The target was ATP synthase subunit delta from Pseudomonadota.

Target sequence: MKNFSETQRYAKAVYRLAHETKSLDVLERDFLKLREILSQSADLKKFIKNPTYKYSVINNVIDSLAKHFSFSDLFSRFLKVLNKNRRFFFLEKIVNNFFDLLLNERGEILATLKLSHSITDSEKADIAKKLDDILKKKINISFSVDPSLLVGSILQIGSTMIDTSAKTRLNNLLNK

Starting minibinder, 70 residues: QFSIEELYEIIKAFLDFAFKKGKFSKEEVVKAFKNFRKEMKKRGLSEISLIILRAIFKAELEDYIKEALQ

Backbone model:
């Protein structure tokens, strides 16, 4: 996959169409379903990445997934357009680009917080709220535990990484 | 155990035999595939993989039927 601008263009086109037709919630739901399916099925990932399958086979897979998971007509047609344009093998990247676009349009930032120990759901909510307040954007934060972190945490926001010393600075900002 | 590529080749080999040598009816072929899919489910093939498998079968069956009719 070498041309990110092309996959971004597909994601942007379907986003704009759904926005104009006030069906963005439905489109997002369908993209969420597909992302979950891809996370669960190595066979589907392999199927998508193999460009040698017949056009009719790929269309039947699209139809069967759409029926089983109740994909909207818009989403089903979008997948078939990718197949018609010989871009179906880009699908996983297009899914990623769609969620990047969605987060950017909503003023959301994807963040990852790595911790040395697990935290409660209440603590997760407190951290997320404080980050939202400081950054003036909604943060879509995922939490993970990295036992190799003896003490402290790593927060990554986009391409920026905040280490243990940045945790102290962040706490100081929250207390201003 | 079987990759989706291996299952695809199995489906094509079965349809070749059924329509070119075995002279099976469409109904017999569909019944055999339903039994095959049931066995793959028993052996742990995921629901998503079973959906893909059925979609492959339907597309290839259509191609073989068209070829058999000329």
């Amino acid at each position: 996959m070498k041309n990110f601008s092309e996959t971004q263009r597909y994601a942007k086109a379907v986003y704009r169409l759904a926005h104009e037709t006030k069906s963005l919630d439905v489109l997002e739901r369908d993209f969420l379903k597909l992302r979950e399916i891809l996370s669960q099925s190595a066979d589907l990932k392999k199927f998508i990445k193999n460009p040698t399958y017949k056009y009719s086979v790929i269309n039947n897979v699209i139809d069967s997934l759409a029926k089983h998971f109740s994909f909207s007509d818009l989403f089903s047609r979008f997948l078939k357009v990718l197949n018609k344009n010989r871009r179906f093998f880009f699908l996983e990247k297009i899914v990623n680009n769609f969620f990047d676009l969605l987060l950017n349009e909503r003023g959301e930032i994807l963040a990852t917080l790595k911790l040395s120990h697990s935290i409660t759901d209440s603590e997760k909510a407190d951290i997320a709220k404080k980050l939202d307040d400081i950054l003036k954007k909604k943060i879509n934060i995922s939490f993970s535990v990295d036992p190799s972190l003896l003490v402290g945490s790593i927060l990554q926001i986009g391409s920026t990484m905040i280490d243990t010393s940045a945790k102290t600075r962040l706490n100081n900002l929250l207390n201003k | 155990q079987f990759s989706i590529e291996e299952l695809y080749e199995i489906i094509k080999a079965f349809l070749d035999f059924a329509f070119k040598k075995g002279k099976f009816s469409k109904e017999e072929v569909v019944k055999a595939f339903k039994n095959f899919r049931k066995e793959m489910k028993k052996r742990g093939l995921s629901e998503i993989s079973l959906i893909i498998l059925r979609a492959i079968f339907k597309a290839e069956l259509e191609d073989y039927i068209k070829e058999a009719l000329q």

All the structures and effects here were computed, by comparing predicted interfaces, and none was measured.

The first mutant, Glu5Leu + Ile51Asp + Ile52Val, was predicted to destabilize the complex severely. In the starting design, the binder's third helix had laid Ile51 against the target's Ser64 and His68, and Ile52 against the target's Leu44, Phe47 and Val61. Glu5, on the first helix, had only grazed the target. The mutant could not be placed reliably, so there were no new contacts to inspect. Putting a charge at one greasy position while shortening its neighbor was a plausible cause, though the three swaps could not be separated. The starting design remained the template, the best design so far and the one on which the next mutant was built.

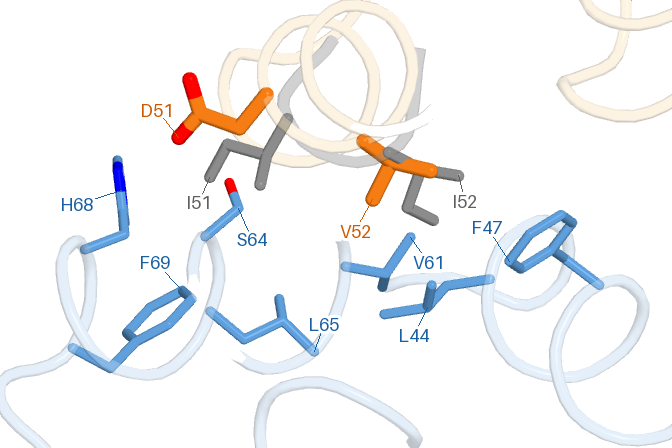
Ile51Asp + Ile52Val near the target's Leu44, Phe47, Val61, Ser64 and His68, with old side chains in gray, new ones in orange and target residues in blue. Only one of the repeated predictions is pictured each time, with dashes for its possible hydrogen bonds; only those that persist from model to model count as bonds in the text.

With Ile4Leu + Ala55Gly, predicted binding was stronger. The binder's Ile4 had rested on the target's Asp43, which leucine only brushed. On the third helix, Ala55 had packed against the target's Asn60 and Val61, with a backbone hydrogen bond to Asn60, whereas glycine made its backbone bond to Ser64. Nearby, the binder's Ile51 gained the target's Leu65 and Phe69, and Ile52 gained Asp43, although the binder's Glu60 lost its packing on the target's Lys54. Removing a methyl group may have let the helix settle differently, but neither swap was tested alone. Both went into the template.

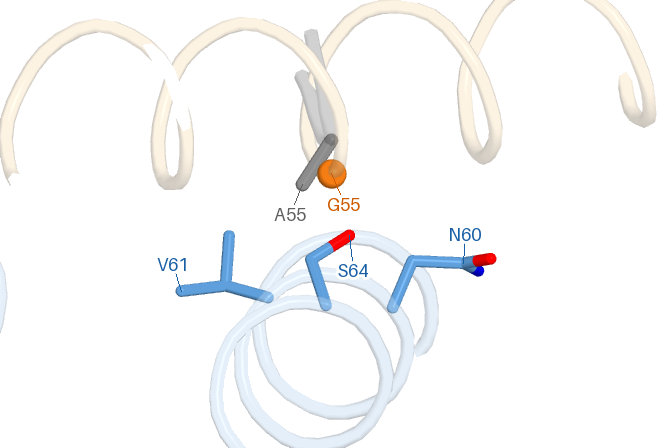
Ala55Gly beside the target's Asn60, Val61 and Ser64.

Leu4Trp + Glu47Gln + Arg54His was expected to hurt badly. Tryptophan packed on the target's Asp43 and hydrogen-bonded to its backbone, more than leucine had done. The binder's Gln47 still lay on the target's His68, and its His54 skimmed Ser64 just as arginine had. Elsewhere, the binder's Ile56 gained the target's Phe47 while Ile52 lost Asp43. These contacts did not explain so large a setback, and the template stayed as it was.

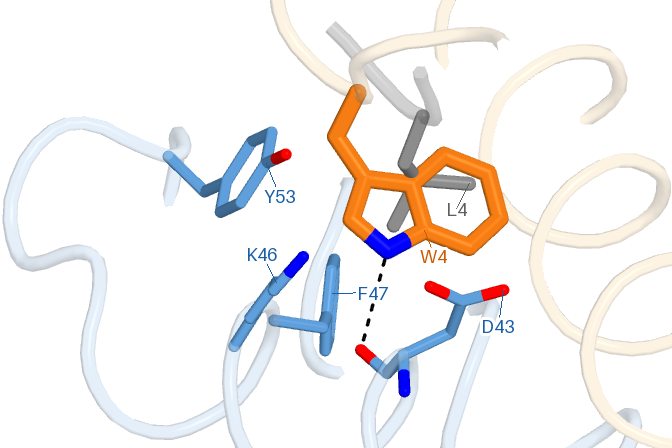
Leu4Trp with the target's Asp43, Lys46, Phe47 and Tyr53.

The single swap Ala59Gly was predicted to stabilize the complex. Alanine, on the binder's third helix, had pressed against the target's Val57 and Asn60, and glycine hardly reached them. Its neighbors, however, gained: the binder's Ile56 now packed on the target's Phe47 and Val57, and Glu60 recovered its packing on the target's Lys54. Glycine usually costs a helix some stability, but here the methyl group had apparently been a spacer that held larger side chains off the target. Gly59 joined the template.

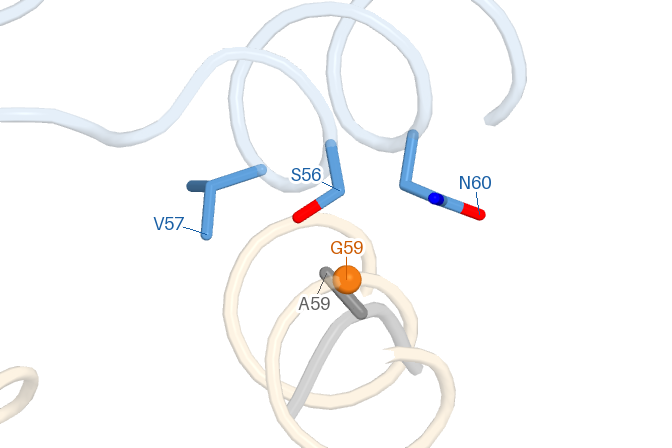
Ala59Gly facing the target's Ser56, Val57 and Asn60.

Ile51Val left predicted binding essentially unchanged. Isoleucine had covered the target's Ser64, Leu65, His68 and Phe69. Valine, one carbon shorter, gave up Phe69, kept the others and made a backbone hydrogen bond to Ser64. The loss and the gain may have offset each other, and the template kept isoleucine.

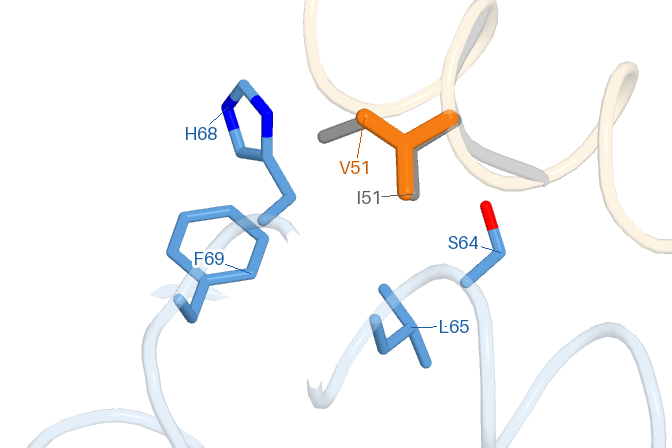
Ile51Val against the target's Ser64, Leu65, His68 and Phe69.

Predicted binding was far weaker for Leu4Met + Gly55Asn + Ile56Tyr. Methionine sat on the target's Asp43 as leucine now did. Asparagine packed on the target's Asn60 and Val61 and hydrogen-bonded to Ser64, where glycine had offered only its backbone. But tyrosine kept just the target's Tyr53, losing the Phe47 and Val57 that isoleucine had also held. The binder's Ile51 lost the target's Phe69 and Ile52 lost Val61, despite some new contacts elsewhere. Extra bulk at 55 and 56 may have pried the helix off its hydrophobic footing. None of these swaps was kept.

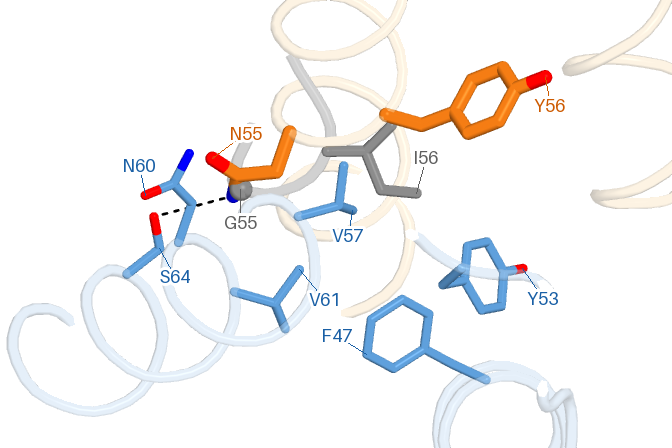
Gly55Asn + Ile56Tyr with the target's Phe47, Tyr53, Val57, Asn60, Val61 and Ser64.

Leu4Tyr + Arg54Lys was also predicted to destabilize the complex sharply. Tyrosine left the target's Asp43 for the rings of Phe47 and Tyr53. The binder's new lysine came close to the target's Lys67, a pairing of like charges, where arginine had merely grazed Ser64. The binder's Glu5 traded a hydrogen bond to the target's Asn50 for a salt bridge to Lys46, and its Ser49 and Glu60 both lost packing. Repulsion or a shift caused by the ring could have been responsible, and the template was unchanged.

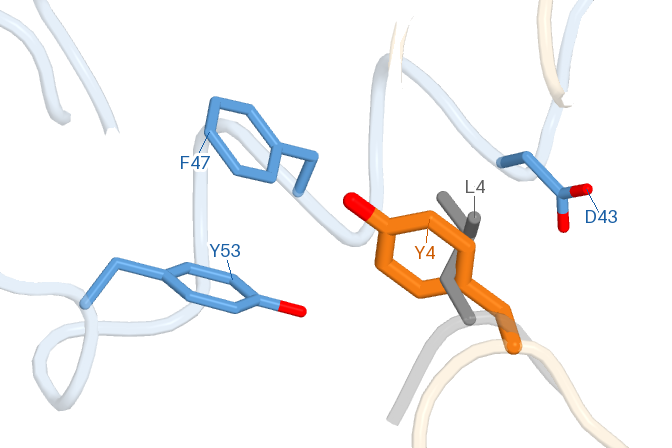
Leu4Tyr near the target's Asp43, Phe47 and Tyr53.

On its own, Ile56Gln was expected to do serious harm. The binder's isoleucine had nestled among the target's Phe47, Tyr53 and Val57, and with glutamine no dependable arrangement of the complex emerged. An amide needs hydrogen-bond partners, which this largely nonpolar patch was probably unable to supply. Because nothing else had changed, this was direct evidence that position 56 mattered, and isoleucine stayed.

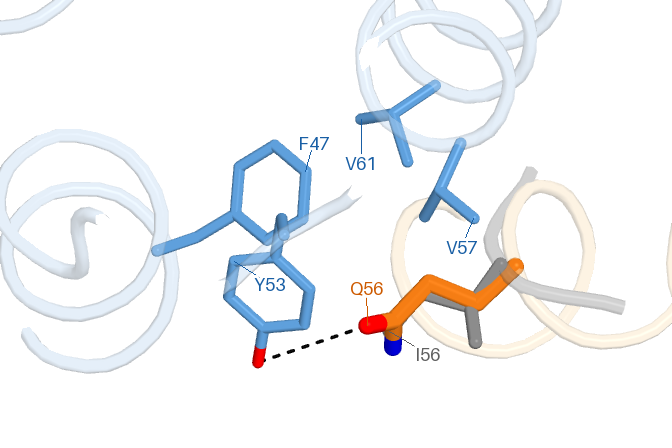
Ile56Gln among the target's Phe47, Tyr53, Val57 and Val61.

Ile51Leu + Ile56Gln likewise gave much weaker predicted binding. Again the binder had no reliable placement, so whether leucine could take over isoleucine's contacts with the target's Ser64, Leu65, His68 and Phe69 remained unknown. Glutamine had already been enough to cause such a loss, and all this mutant showed was that leucine did not rescue it.

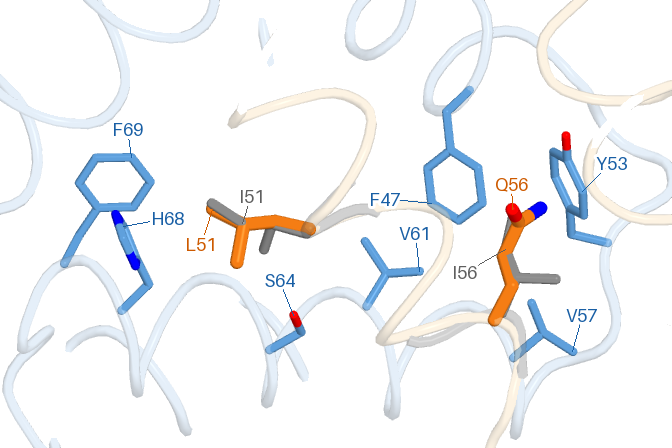
Ile51Leu + Ile56Gln with the target's Phe47, Tyr53, Val57, Ser64, His68 and Phe69.

Glu60Asp was predicted to destabilize the complex greatly. The glutamate, on the binder's third helix, had formed a salt bridge with Lys54 in a target loop and had packed along both that lysine and Val57. Aspartate carried the same charge on a chain one methylene shorter, yet it lost the bridge and scarcely met Val57. A new backbone hydrogen bond from the binder's Gly59 to the target's Ser56 did not compensate. The position seemed to need reach as well as charge.

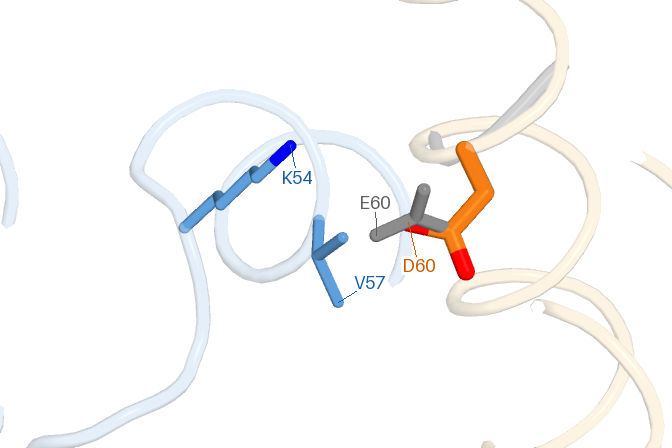
Glu60Asp opposite the target's Lys54 and Val57.

Reversing that charge with Glu60Lys was expected to hurt too, though less severely. The salt bridge gave way to a positive charge close to the target's Lys54. Lysine did, however, keep the packing on the target's Val57, and the binder's Leu4 picked up Phe47. That the opposite charge fared better than the shortened acid suggested that the long aliphatic stem mattered in its own right. Glutamate offered both stem and charge, and it remained in the template.

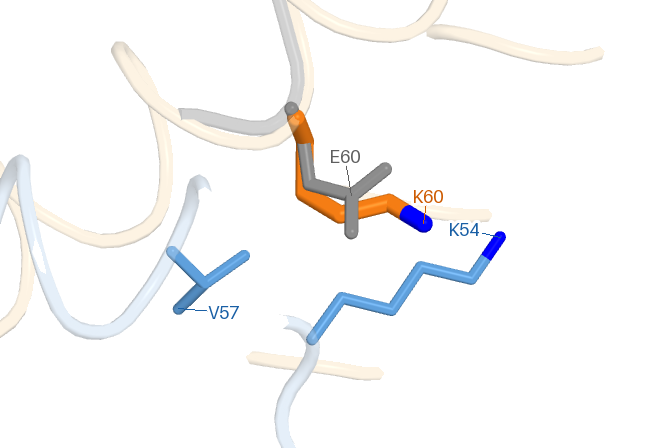
Glu60Lys opposite the target's Lys54 and Val57.

For Glu5Arg + Ile52Val, predicted binding fell steeply. In the template, the binder's Glu5 had hydrogen-bonded to the target's Asn50, and Ile52 had lain among Asp43, Leu44, Phe47 and Val61. The mutant yielded no trustworthy complex and was dropped. Valine may have been too short to fill that hydrophobic site, but here, as in the first mutant, it came with a swap at position 5, so the blame could not be assigned.

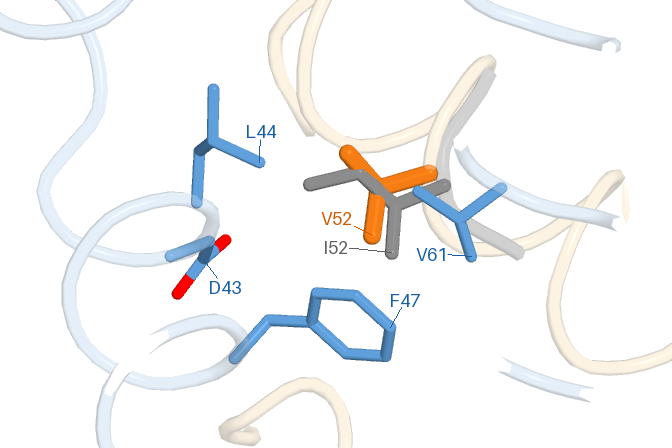
Ile52Val with the target's Asp43, Leu44, Phe47 and Val61.

Glu47Phe + Gly55Met + Lys58Tyr was expected to be very damaging. All three positions lay on the binder's third helix, where Glu47 had rested on the target's His68, Gly55 had made its backbone bond to Ser64, and Lys58 had packed on Asn60. No convincing placement was found for the mutant. A methionine crowded into the glycine's space was one likely explanation, although either new ring might have contributed. The template stood.

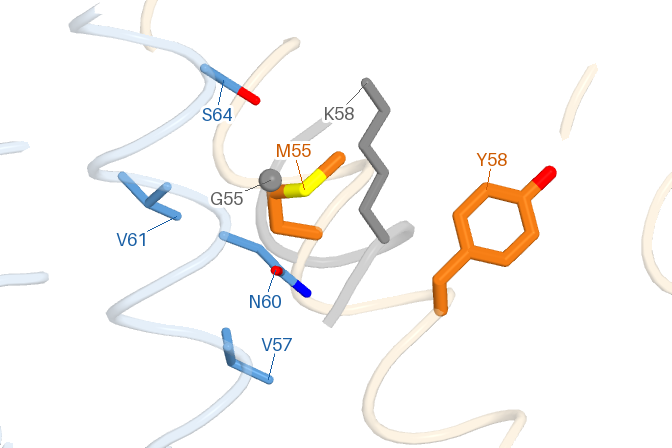
Gly55Met + Lys58Tyr near the target's Val57, Asn60, Val61 and Ser64.

Phe17Tyr + Ile51Val + Lys58Tyr was predicted to stabilize the complex. Position 17, on the binder's first helix, had no lasting contact with the target before or after. Val51 again gave up the target's Phe69 and gained the backbone bond to Ser64, while Tyr58 only brushed the Asn60 on which lysine had packed. Since Ile51Val alone had been neutral, the gain presumably involved one or both tyrosines, or the combination, but the contacts did not reveal how. All three swaps entered the template.

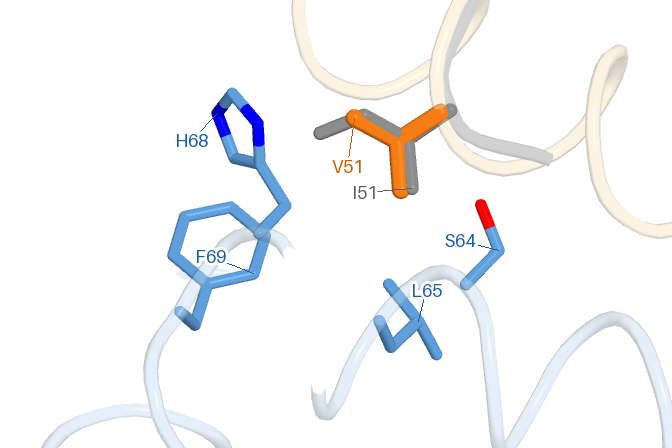
Ile51Val with the target's Ser64, Leu65, His68 and Phe69.

Gly22Ala + Asn35Lys was expected neither to help nor to hurt. These positions, on the binder's first and second helices, stayed clear of the target with either set of side chains, which fitted the lack of effect. The swaps were not adopted.

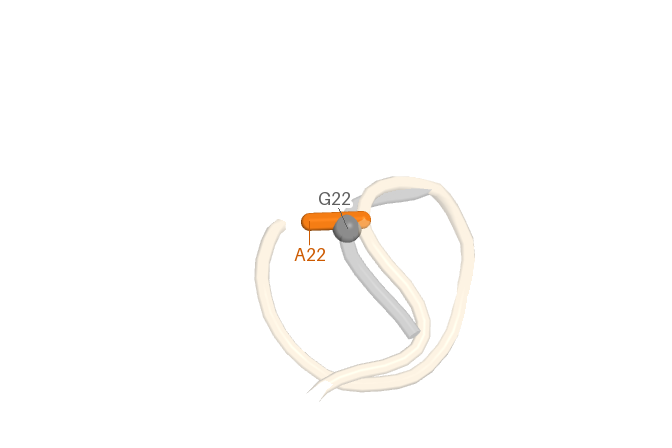
Gly22Ala, with no target residue near enough to be drawn.

Phe2Leu + Ser3Thr made no real difference to predicted binding either. Both residues lay in the loop at the binder's N-terminus, and neither engaged the target consistently before or after, so the template was retained.

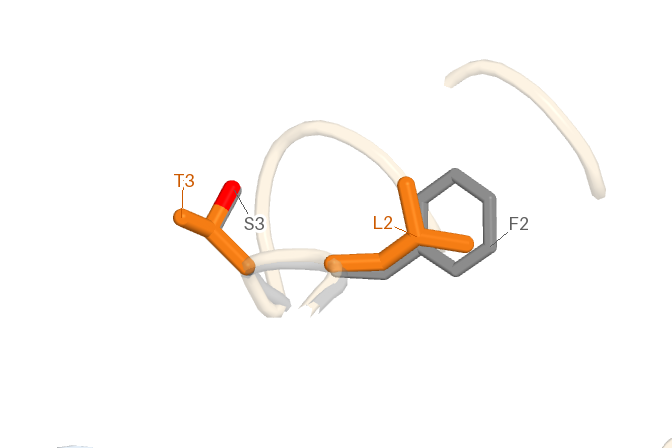
Phe2Leu + Ser3Thr, with no target residue close enough to appear.

With Ile11Val + Glu62Gln, the predicted stability of the complex held steady. The binder's position 11 remained out of regular contact with the target. At position 62, glutamine hydrogen-bonded to the target's Asn60 just as glutamate had, which suggested that this bond did not need a charge. The template kept its own residues.

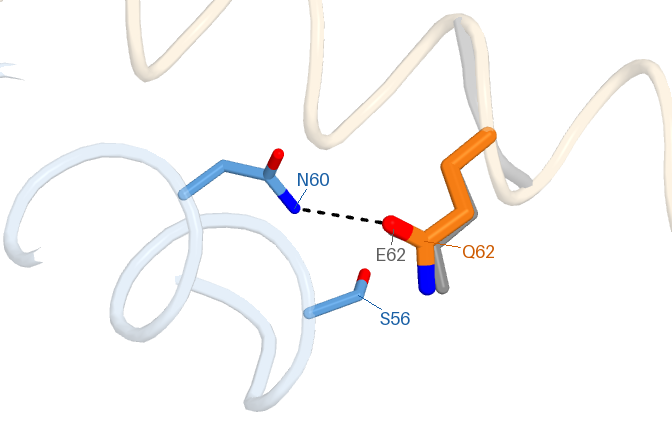
Glu62Gln beside the target's Ser56 and Asn60.

Arg54Lys + Gly55Leu was predicted to destabilize the complex heavily. In the template, the binder's Arg54 had only skimmed the target's Ser64, and Gly55 had sat lightly over Val57, Asn60, Val61 and Ser64. The mutant could not be positioned with any certainty and was set aside. Leucine probably had no room there, in keeping with the asparagine and methionine mutants, but Arg54Lys had also appeared in an earlier setback and could have shared the blame.

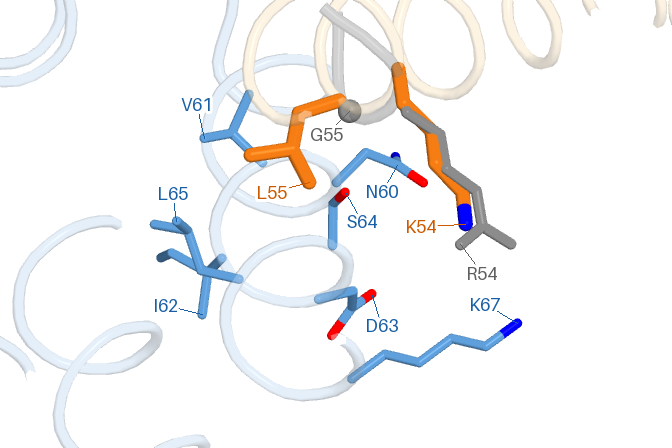
Arg54Lys + Gly55Leu laid onto the template's pose, near the target's Asn60, Val61, Ser64, Leu65 and Lys67.

The best design overall therefore carried Ile4Leu + Phe17Tyr + Ile51Val + Ala55Gly + Lys58Tyr + Ala59Gly. Its interface was modelled with confidence, and its predicted binding was far stronger than that of the starting design.

Final sequence: QFSLEELYEIIKAFLDYAFKKGKFSKEEVVKAFKNFRKEMKKRGLSEISLVILRGIFYGELEDYIKEALQ

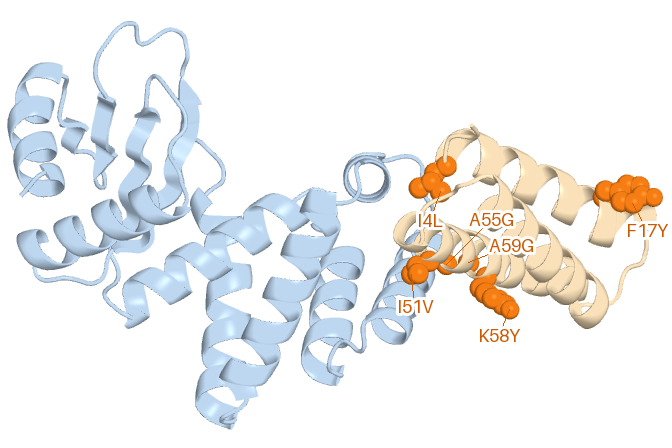
The whole final complex, with the target in pale blue, the binder in pale orange and the side chains that differ from the start as orange spheres.

So what did this target want? The predictions favored a closely seated helix with branched hydrophobic side chains along one face. The binder's Ile48 covered the target's Ile37 and Ser41, isoleucine or valine at 51 covered Leu65 and His68, Ile52 met Leu44, Phe47 and Val61, and Ile56 met Phe47 and Val57. Alongside them, the predictions favored glycine at binder position 59 and, on less direct evidence, at 55.

Around that core, they favored a full-length glutamate at binder position 60, lying on the target's Val57 and pairing with its Lys54, which the binder's Asp63 also bridged. Either glutamate or glutamine at 62 served the target's Asn60. The binder's Glu47 and Ser49 hydrogen-bonded to the target's His68 and Asp43, respectively, while Leu4 and Tyr8 on the first helix rested on Asp43 and Tyr53.

The clearest things to avoid, by these predictions, were a polar amide at binder position 56 and a shortened or positive side chain at 60. Larger residues at 55, aromatic rings at 4 or 56, aspartate at 51, valine at 52 and replacements for Arg54 also looked unfavorable, although each was seen only in the company of other swaps.